# Mutational analysis of a minibinder against a Leptospira LytTR-type protein

The target is the HTH LytTR-type domain-containing protein from Leptospira perolatii.

Target sequence: MPPIVADGVFLKTVTGPIFIRNDFILFISAEGKHCQVHTKDERIEVIGTLKEVIERTNPVLFKRVHRQYILNLTHLCYIKYSTTSRRHTAVLDDDDKTEVPVSEIYL

Starting binder sequence: QEEEEYEKRMEELIKELRKELRKNKFYAPLITENFVWVEIPDPEEDTYYYINVFFEPDSDVKEIIEELKRIKKKVLQ

Backbone model:
């Protein structure tokens, strides 16, 4: 059995620490005092601010793109920028093509 | 010593990548040691797409370019 190199993130929940594989995570959102990890199947509530959470992630794969959002870049199809609305929107590669707002400041 | 060899390989790869991006008319506003961001204008809409490709020091620049072409076709279809 090959050694497990950390291909995921250890995060805190109210019931204890969990390990979530990187490829399972689509994006992470701030919600009140906690964050929500949006996976392919469910949302997982984790303790901490986005700043605290991203420090636990692989910075090659995860990028903060908005005051309230962290993207997993391996699930990013593209960021669409409309010159008319001046809005950036990330489109993810899940079945629903989830859209996440992106702030220019974070680009 | 190992870090210096890594940095040299990465510098050479990025230099070749920039050359091939220009040759293929790709505008890349951001190139890092791990990925390249490329801007794809949609001439039929007031829209731009930013796409990315990850790479490593031993990556083949031609494969990076072909992947960019593939993604470009996908977003513009």

All structures and mutation effects are computed predictions, and none has been measured in the laboratory.

1. The binder mutations D46G and T47S are predicted to be tolerated, with essentially no change from the starting design. Both lie in the binder's second strand, where they remove a carboxylate and a methyl group, respectively. Neither design can be placed reliably on the target, so there are no contacts to compare. The starting design remains the parent sequence, meaning the best design so far and the basis of the next variant.

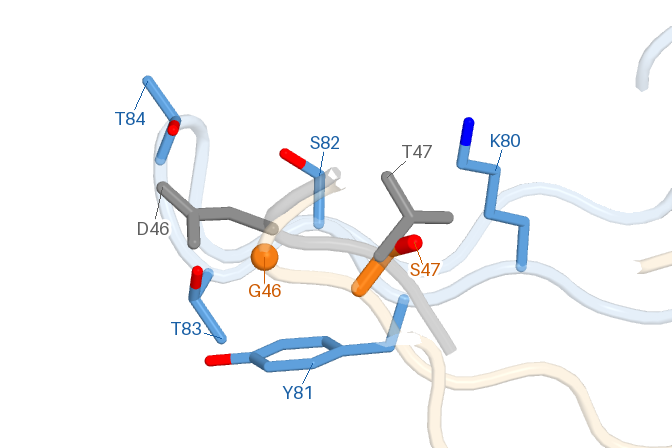
Binder mutations D46G and T47S beside target residues K80 to T84, with old side chains in gray, new ones in orange and target residues in blue. The close-ups each come from a single predicted structure, whose polar contacts are dashed; the text goes by what most predictions agree on, which may be fewer bonds.

2. The variant carrying Y49W, N52D and F54Q underperforms the parent sequence in silico. Along the second strand it enlarges an aromatic ring, adds a negative charge and trades a hydrophobic ring for a polar amide. The binding mode is still uncertain, leaving the decline without a structural explanation.

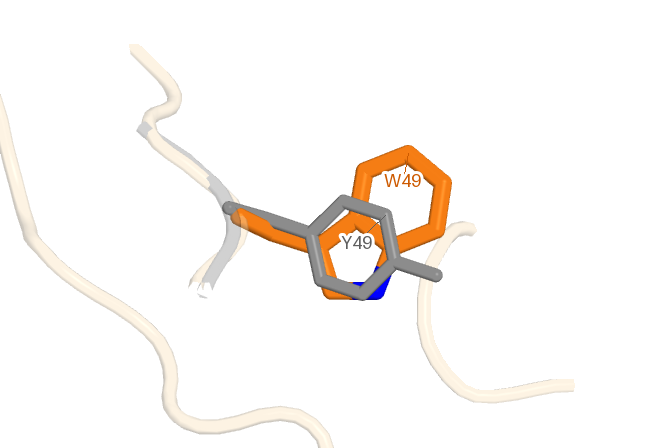
Binder mutation Y49W, with the old binder superimposed on the new pose and no target residue near enough to draw.

3. For N34L with Y49M, the predicted effect is negative. A polar loop residue becomes hydrophobic, and a flexible thioether replaces a ring on the second strand. Again no dependable complex emerges to interpret, and both mutations are dropped.

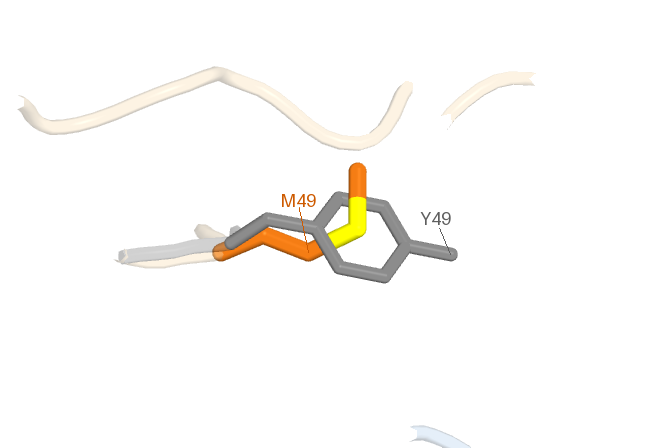
Binder mutation Y49M, with the old binder overlaid on the new pose and no target residue within drawing range.

4. Y49Q combined with F54W is disfavored by the calculation. The second strand loses an aromatic side chain at one position and gains a bulkier one at another. The binder's position on the target remains unresolved, and the parent sequence is unchanged.

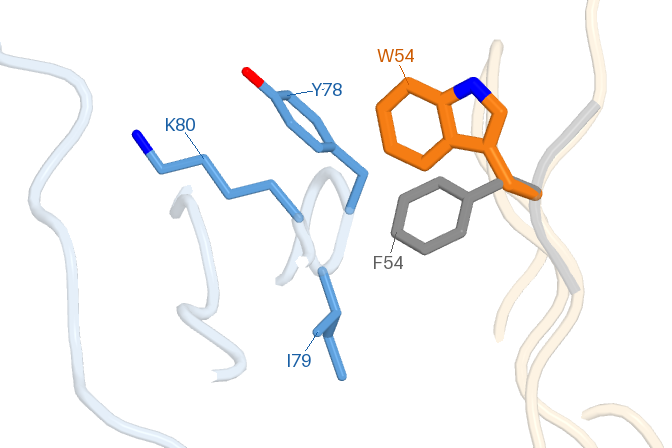
Binder mutation F54W near target Y78, I79 and K80, with the old binder superimposed on the new pose.

5. Together, E11R and D58V are predicted to be advantageous. The binder now adopts a defined pose, with its second strand paired against a target strand. Yet neither R11, in the binder's first helix, nor V58, in a binder loop, makes a consistent contact with the target, so direct interactions do not explain the gain. The pair makes the binder less negatively charged and may act through overall electrostatics or through its fold. Both mutations enter the parent sequence.

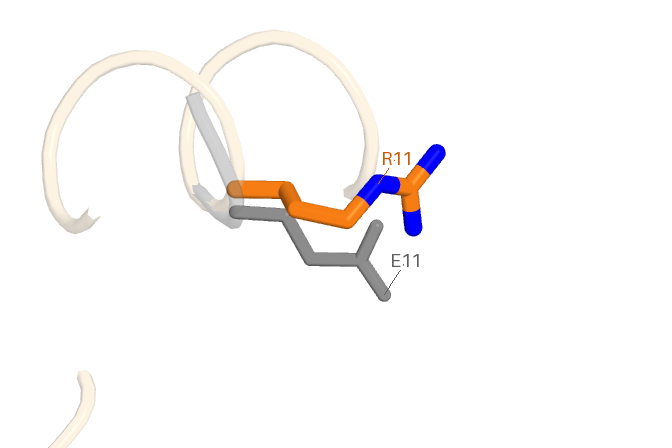
Binder mutation E11R, with no target residue close enough to be shown.

6. Y50M with N52D is predicted to be harmful relative to this new parent sequence. Before mutation, binder Y50 rests against target I79 and shares a main-chain hydrogen bond with it, while binder N52 grazes target L73 and L76. The variant loses its defined pose. Methionine may support the strand pairing less well than tyrosine, or aspartate may be costly to bury beside leucines; the two effects cannot be separated.

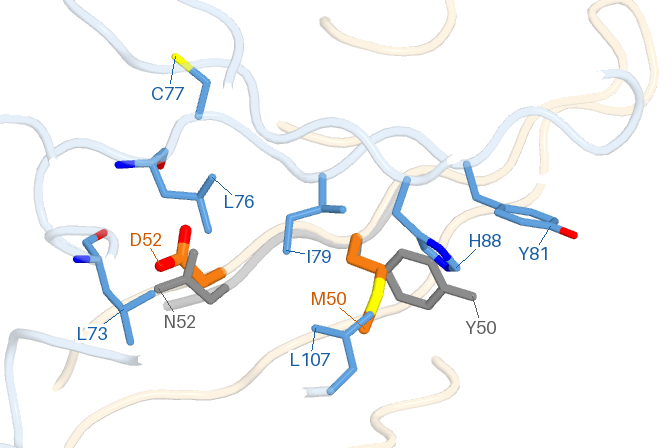
Binder mutations Y50M and N52D, with target residues including L73, L76, C77 and I79.

7. The combination of D46S, I51V and N52S is strongly disfavored by the calculation. In the parent sequence, binder D46 is hydrogen bonded through its backbone to target T83. Binder I51 lightly brushes target C77 and Y78, as binder N52 does target L73 and L76. With all three side chains shortened, the model no longer settles on a complex. Smaller residues may leave the paired strands poorly supported, although the modest side-chain contacts do not readily explain so large a loss.

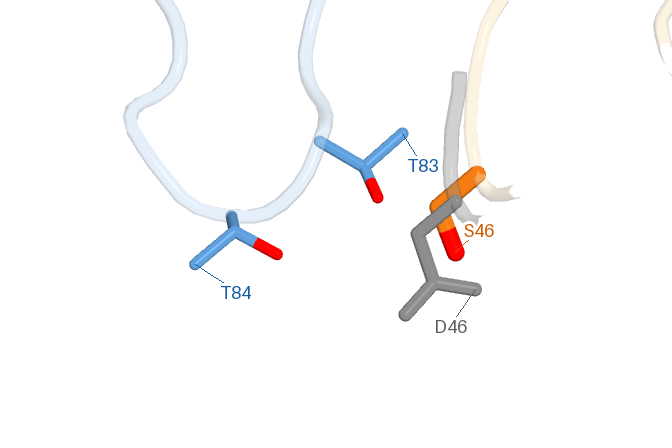
Binder mutation D46S next to target T83 and T84.

8. T47W plus I71F underperforms in silico by a wide margin. Binder T47 originally lies against target K80, whereas binder I71, in the second helix, has no persistent target contact. The variant cannot be positioned with confidence. Both mutations add bulk, so crowding near the target lysine or between the binder's own helix and sheet is plausible.

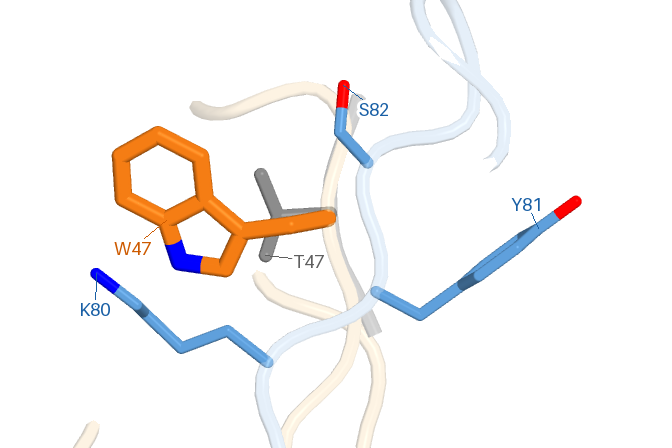
Binder mutation T47W alongside target K80, Y81 and S82.

9. The predicted effect of Y49R with Y50L is negative. Binder Y49 normally nestles against target Y78 and K80, and binder Y50 pairs with target I79; no reliable arrangement survives their replacement. A tyrosine ring offers a flat surface to both an aromatic neighbor and the aliphatic stem of a lysine. Arginine would instead bring positive charge toward target K80, which may contribute alongside the loss of both rings.

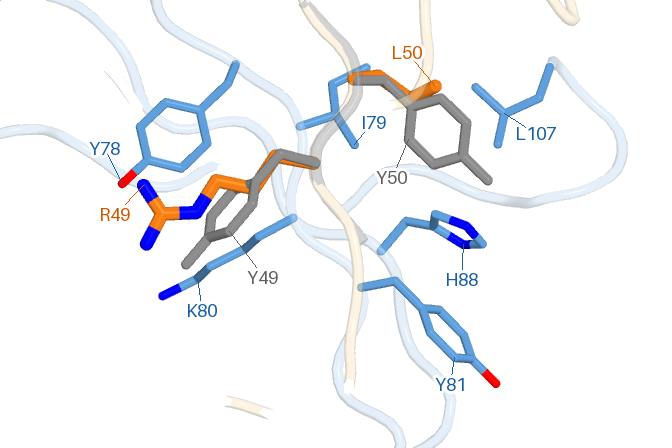
Binder mutations Y49R and Y50L, with target residues including Y78, I79, K80 and Y81.

10. Y50A, I71A and V75E are jointly predicted to be highly damaging. The parent sequence sets binder Y50 against target I79 and binder V75, in the second helix, against target Y78, while binder I71 makes no stable target contact. The variant has no well-defined binding mode. The alanines remove considerable nonpolar surface, and glutamate puts a charge where valine meets an aromatic ring. Any of these changes could undermine the interface or the fold behind it.

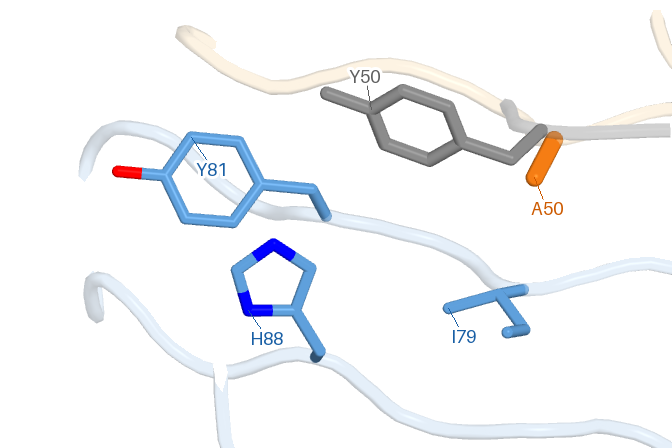
Binder mutation Y50A near target I79, Y81 and H88, with the variant superimposed on the earlier design's pose.

11. The T47L and N52Y variant is disfavored by the calculation. It alters the binder threonine that meets target K80 and the asparagine that skims target L73 and L76, and its own placement is uncertain. A ring might seem suited to those leucines, but tyrosine also brings a hydroxyl that needs a partner if buried. Alternatively, the loss of the strand-favoring threonine may be responsible.

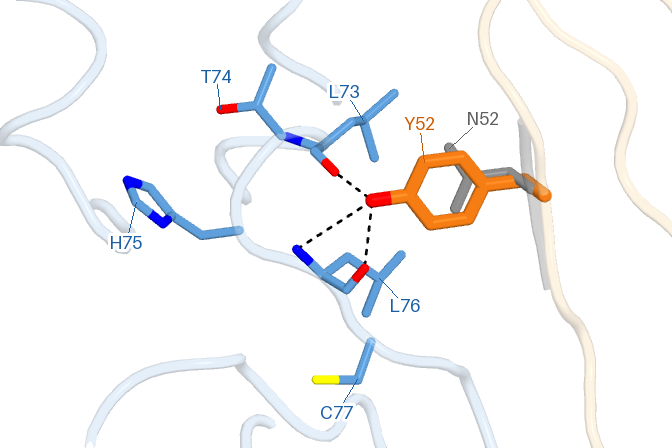
Binder mutation N52Y beside target residues L73 to C77.

12. Y49I with F54M is predicted to be very harmful. In the parent sequence, binder Y49 lies against target Y78 and K80, and binder F54 covers target V60, L73 and T74. Both replacements are hydrophobic but not aromatic, and the variant yields no trustworthy pose. Isoleucine may be too short to span the surface that tyrosine covers, though this variant cannot assign the loss to either mutation.

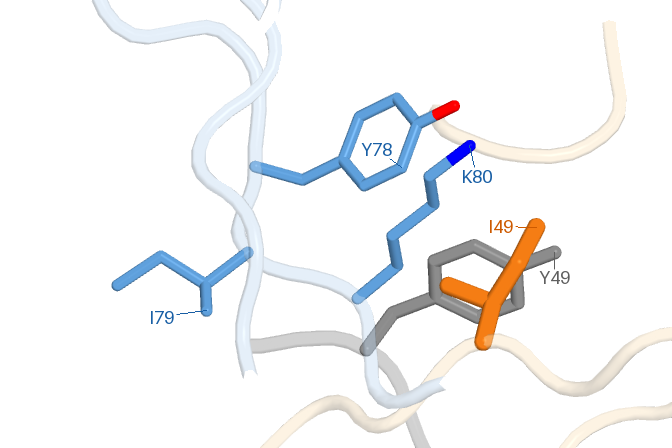
Binder mutation Y49I with target Y78, I79 and K80.

13. For N52P and V75G, the predicted effect is strongly negative. Binder N52 has only glancing contact with target L73 and L76, and binder V75 leans on target Y78; after mutation the complex is unresolved. Proline lacks the backbone amide hydrogen used in strand pairing, while glycine removes a packing side chain and tends to destabilize helices. Either could disturb the structure that the binder presents to the target.

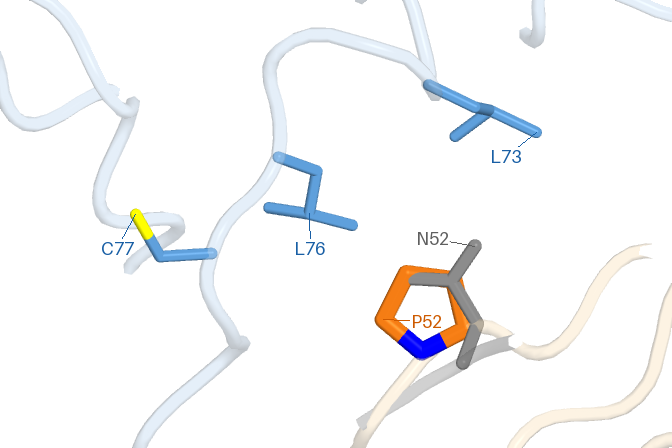
Binder mutation N52P near target L73, L76 and C77.

14. The variant with N34M and Y50F underperforms in silico. Binder N34 contacts target V60 from a loop and binder Y50 contacts target I79, but the variant has no dependable pose. Phenylalanine retains the ring, so the result suggests a role for the tyrosine hydroxyl, the loop asparagine or both. The parent sequence still carries only E11R and D58V.

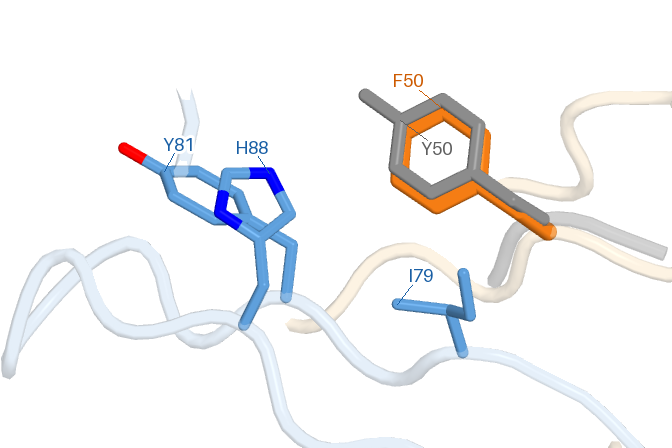
Binder mutation Y50F with target I79, Y81 and H88.

15. The variant combining I51L, F54M and E63A greatly outperforms the parent sequence in silico. The mutated sites show little reason why. Binder L51 brushes target C77 and Y78 just as isoleucine does, binder M54 keeps target L73 and T74 but loses V60, and position 63 in the second helix has no lasting target contact in either form. Elsewhere, binder N52 gains hydrogen bonds to the backbone of target L73 and L76, and binder W37 reaches target L107, while the binder Y50 side chain loses its packing with target I79. These shifts suggest that the binder seats itself somewhat differently. F54M also appears in variant 12, so the loss there may stem from Y49I, or methionine may depend on its accompanying mutations. All three mutations are carried forward, with no individual credit possible.

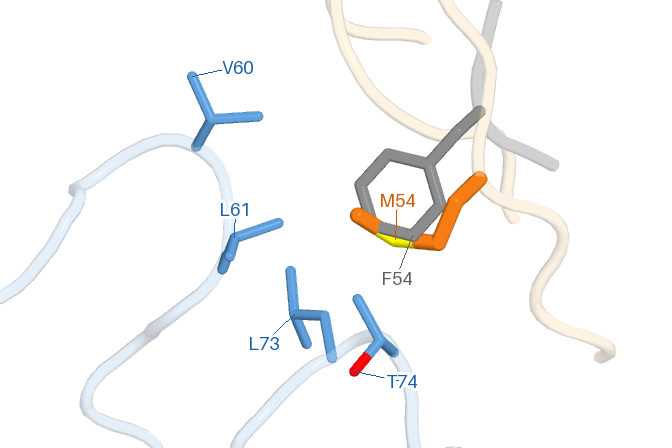
Binder mutation F54M among target V60, L61, L73 and T74.

16. N52F with K74E is favored by the calculation. Binder F52 gives up the asparagine's side-chain hydrogen bonds but keeps the main-chain bond to target C77, and it now sits against target L73 as well as L76. In the second helix, binder K74 lies close to the like-charged target K97, whereas E74 forms a salt bridge with it. Binder D46 and I71 gain packing with target T84 and Y78, respectively, while binder N34, F35 and W37 lose their respective contacts with target V60, L73 and L107. Better coverage of the leucines and the complementary charge are both plausible sources of the gain. Both mutations join the parent sequence.

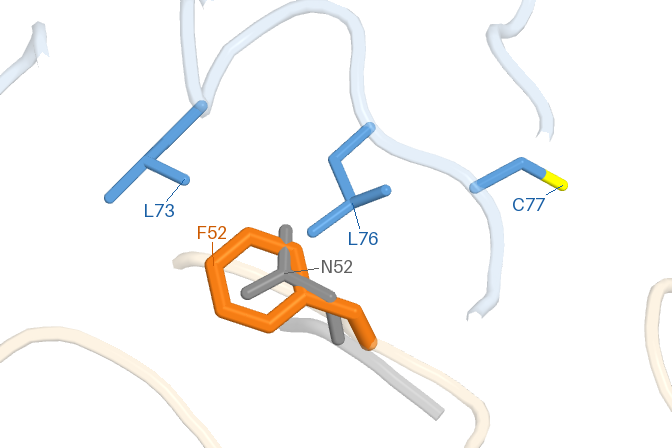
Binder mutation N52F beside target L73, L76 and C77.

17. Y50K with I71Q is predicted to be severely damaging. In the parent sequence, binder Y50 pairs with target I79 through the backbone, and binder I71 fits against target C77 and Y78. The variant can no longer be placed reliably. Lysine could in principle make the same backbone bond, so the loss may reflect a structural role of the tyrosine, a new charge near target I79, or a polar glutamine in a nonpolar contact. Neither mutation is kept.

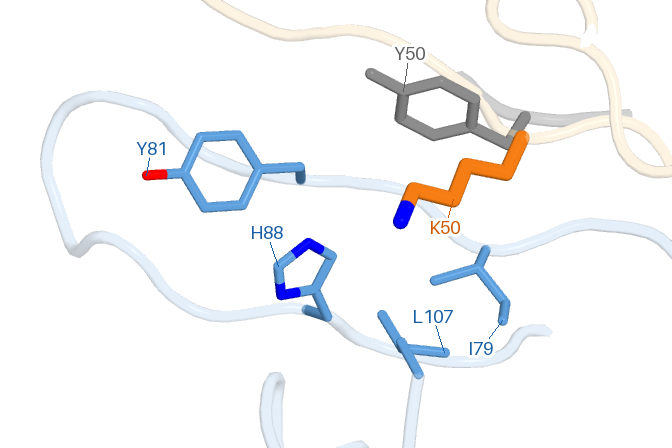
Binder mutation Y50K with target I79, Y81, H88 and L107.

The best design overall is variant 16, which carries E11R, I51L, N52F, F54M, D58V, E63A and K74E. It far outperforms the starting design in silico and has a confidently predicted interface.

Final binder sequence: QEEEEYEKRMRELIKELRKELRKNKFYAPLITENFVWVEIPDPEEDTYYYLFVMFEPVSDVKAIIEELKRIKKEVLQ

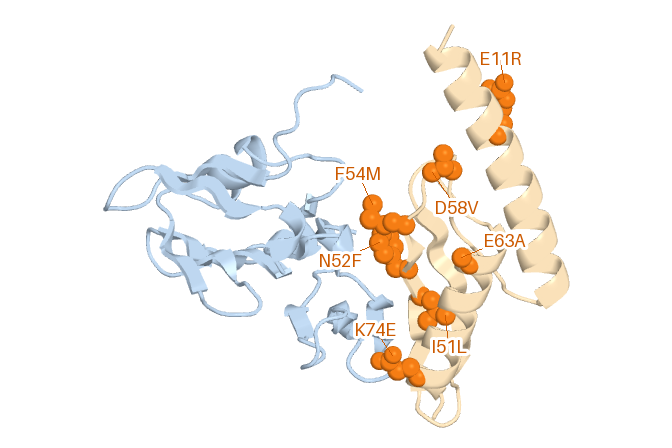
The final complex, with the target in pale blue, the binder in pale orange and the side chains that differ from the start as orange spheres.

The predictions favor a binder that pairs a strand with the target's C77 to T83 segment. The backbones of binder D46, Y48, Y50 and F52 bond to target T83, Y81, I79 and C77, respectively. Side chains reinforce this pairing: binder T47 meets target K80, and the rings of binder Y48 and Y49 cover target Y81 and T83, and Y78 and K80, respectively. Retaining tyrosine at binder positions 49 and 50 is the safer choice, since every variant replacing either is disfavored, although always in company with other mutations.

Around the strand, the predictions favor hydrophobic side chains. Binder W37, F52 and M54 together cover target L73, T74, L76 and I79, while the aliphatic I71 and V75 of the binder's second helix meet target Y78. An acidic residue at binder position 74 complements target K97; binder R70 still places a like charge near that lysine and is untested. E11R, D58V and E63A belong to favored variants despite lacking steady target contacts, so positions outside the interface also deserve attention.

The calculation disfavors combinations that shorten several side chains on the binder's pairing strand, introduce proline there, enlarge T47, or replace I71 or V75 with small or polar residues. At binder position 52, phenylalanine appears in a favored variant, whereas aspartate, serine, tyrosine and proline appear only in disfavored ones. Because no mutation is examined alone, these are inferences about predicted binding drawn from combinations.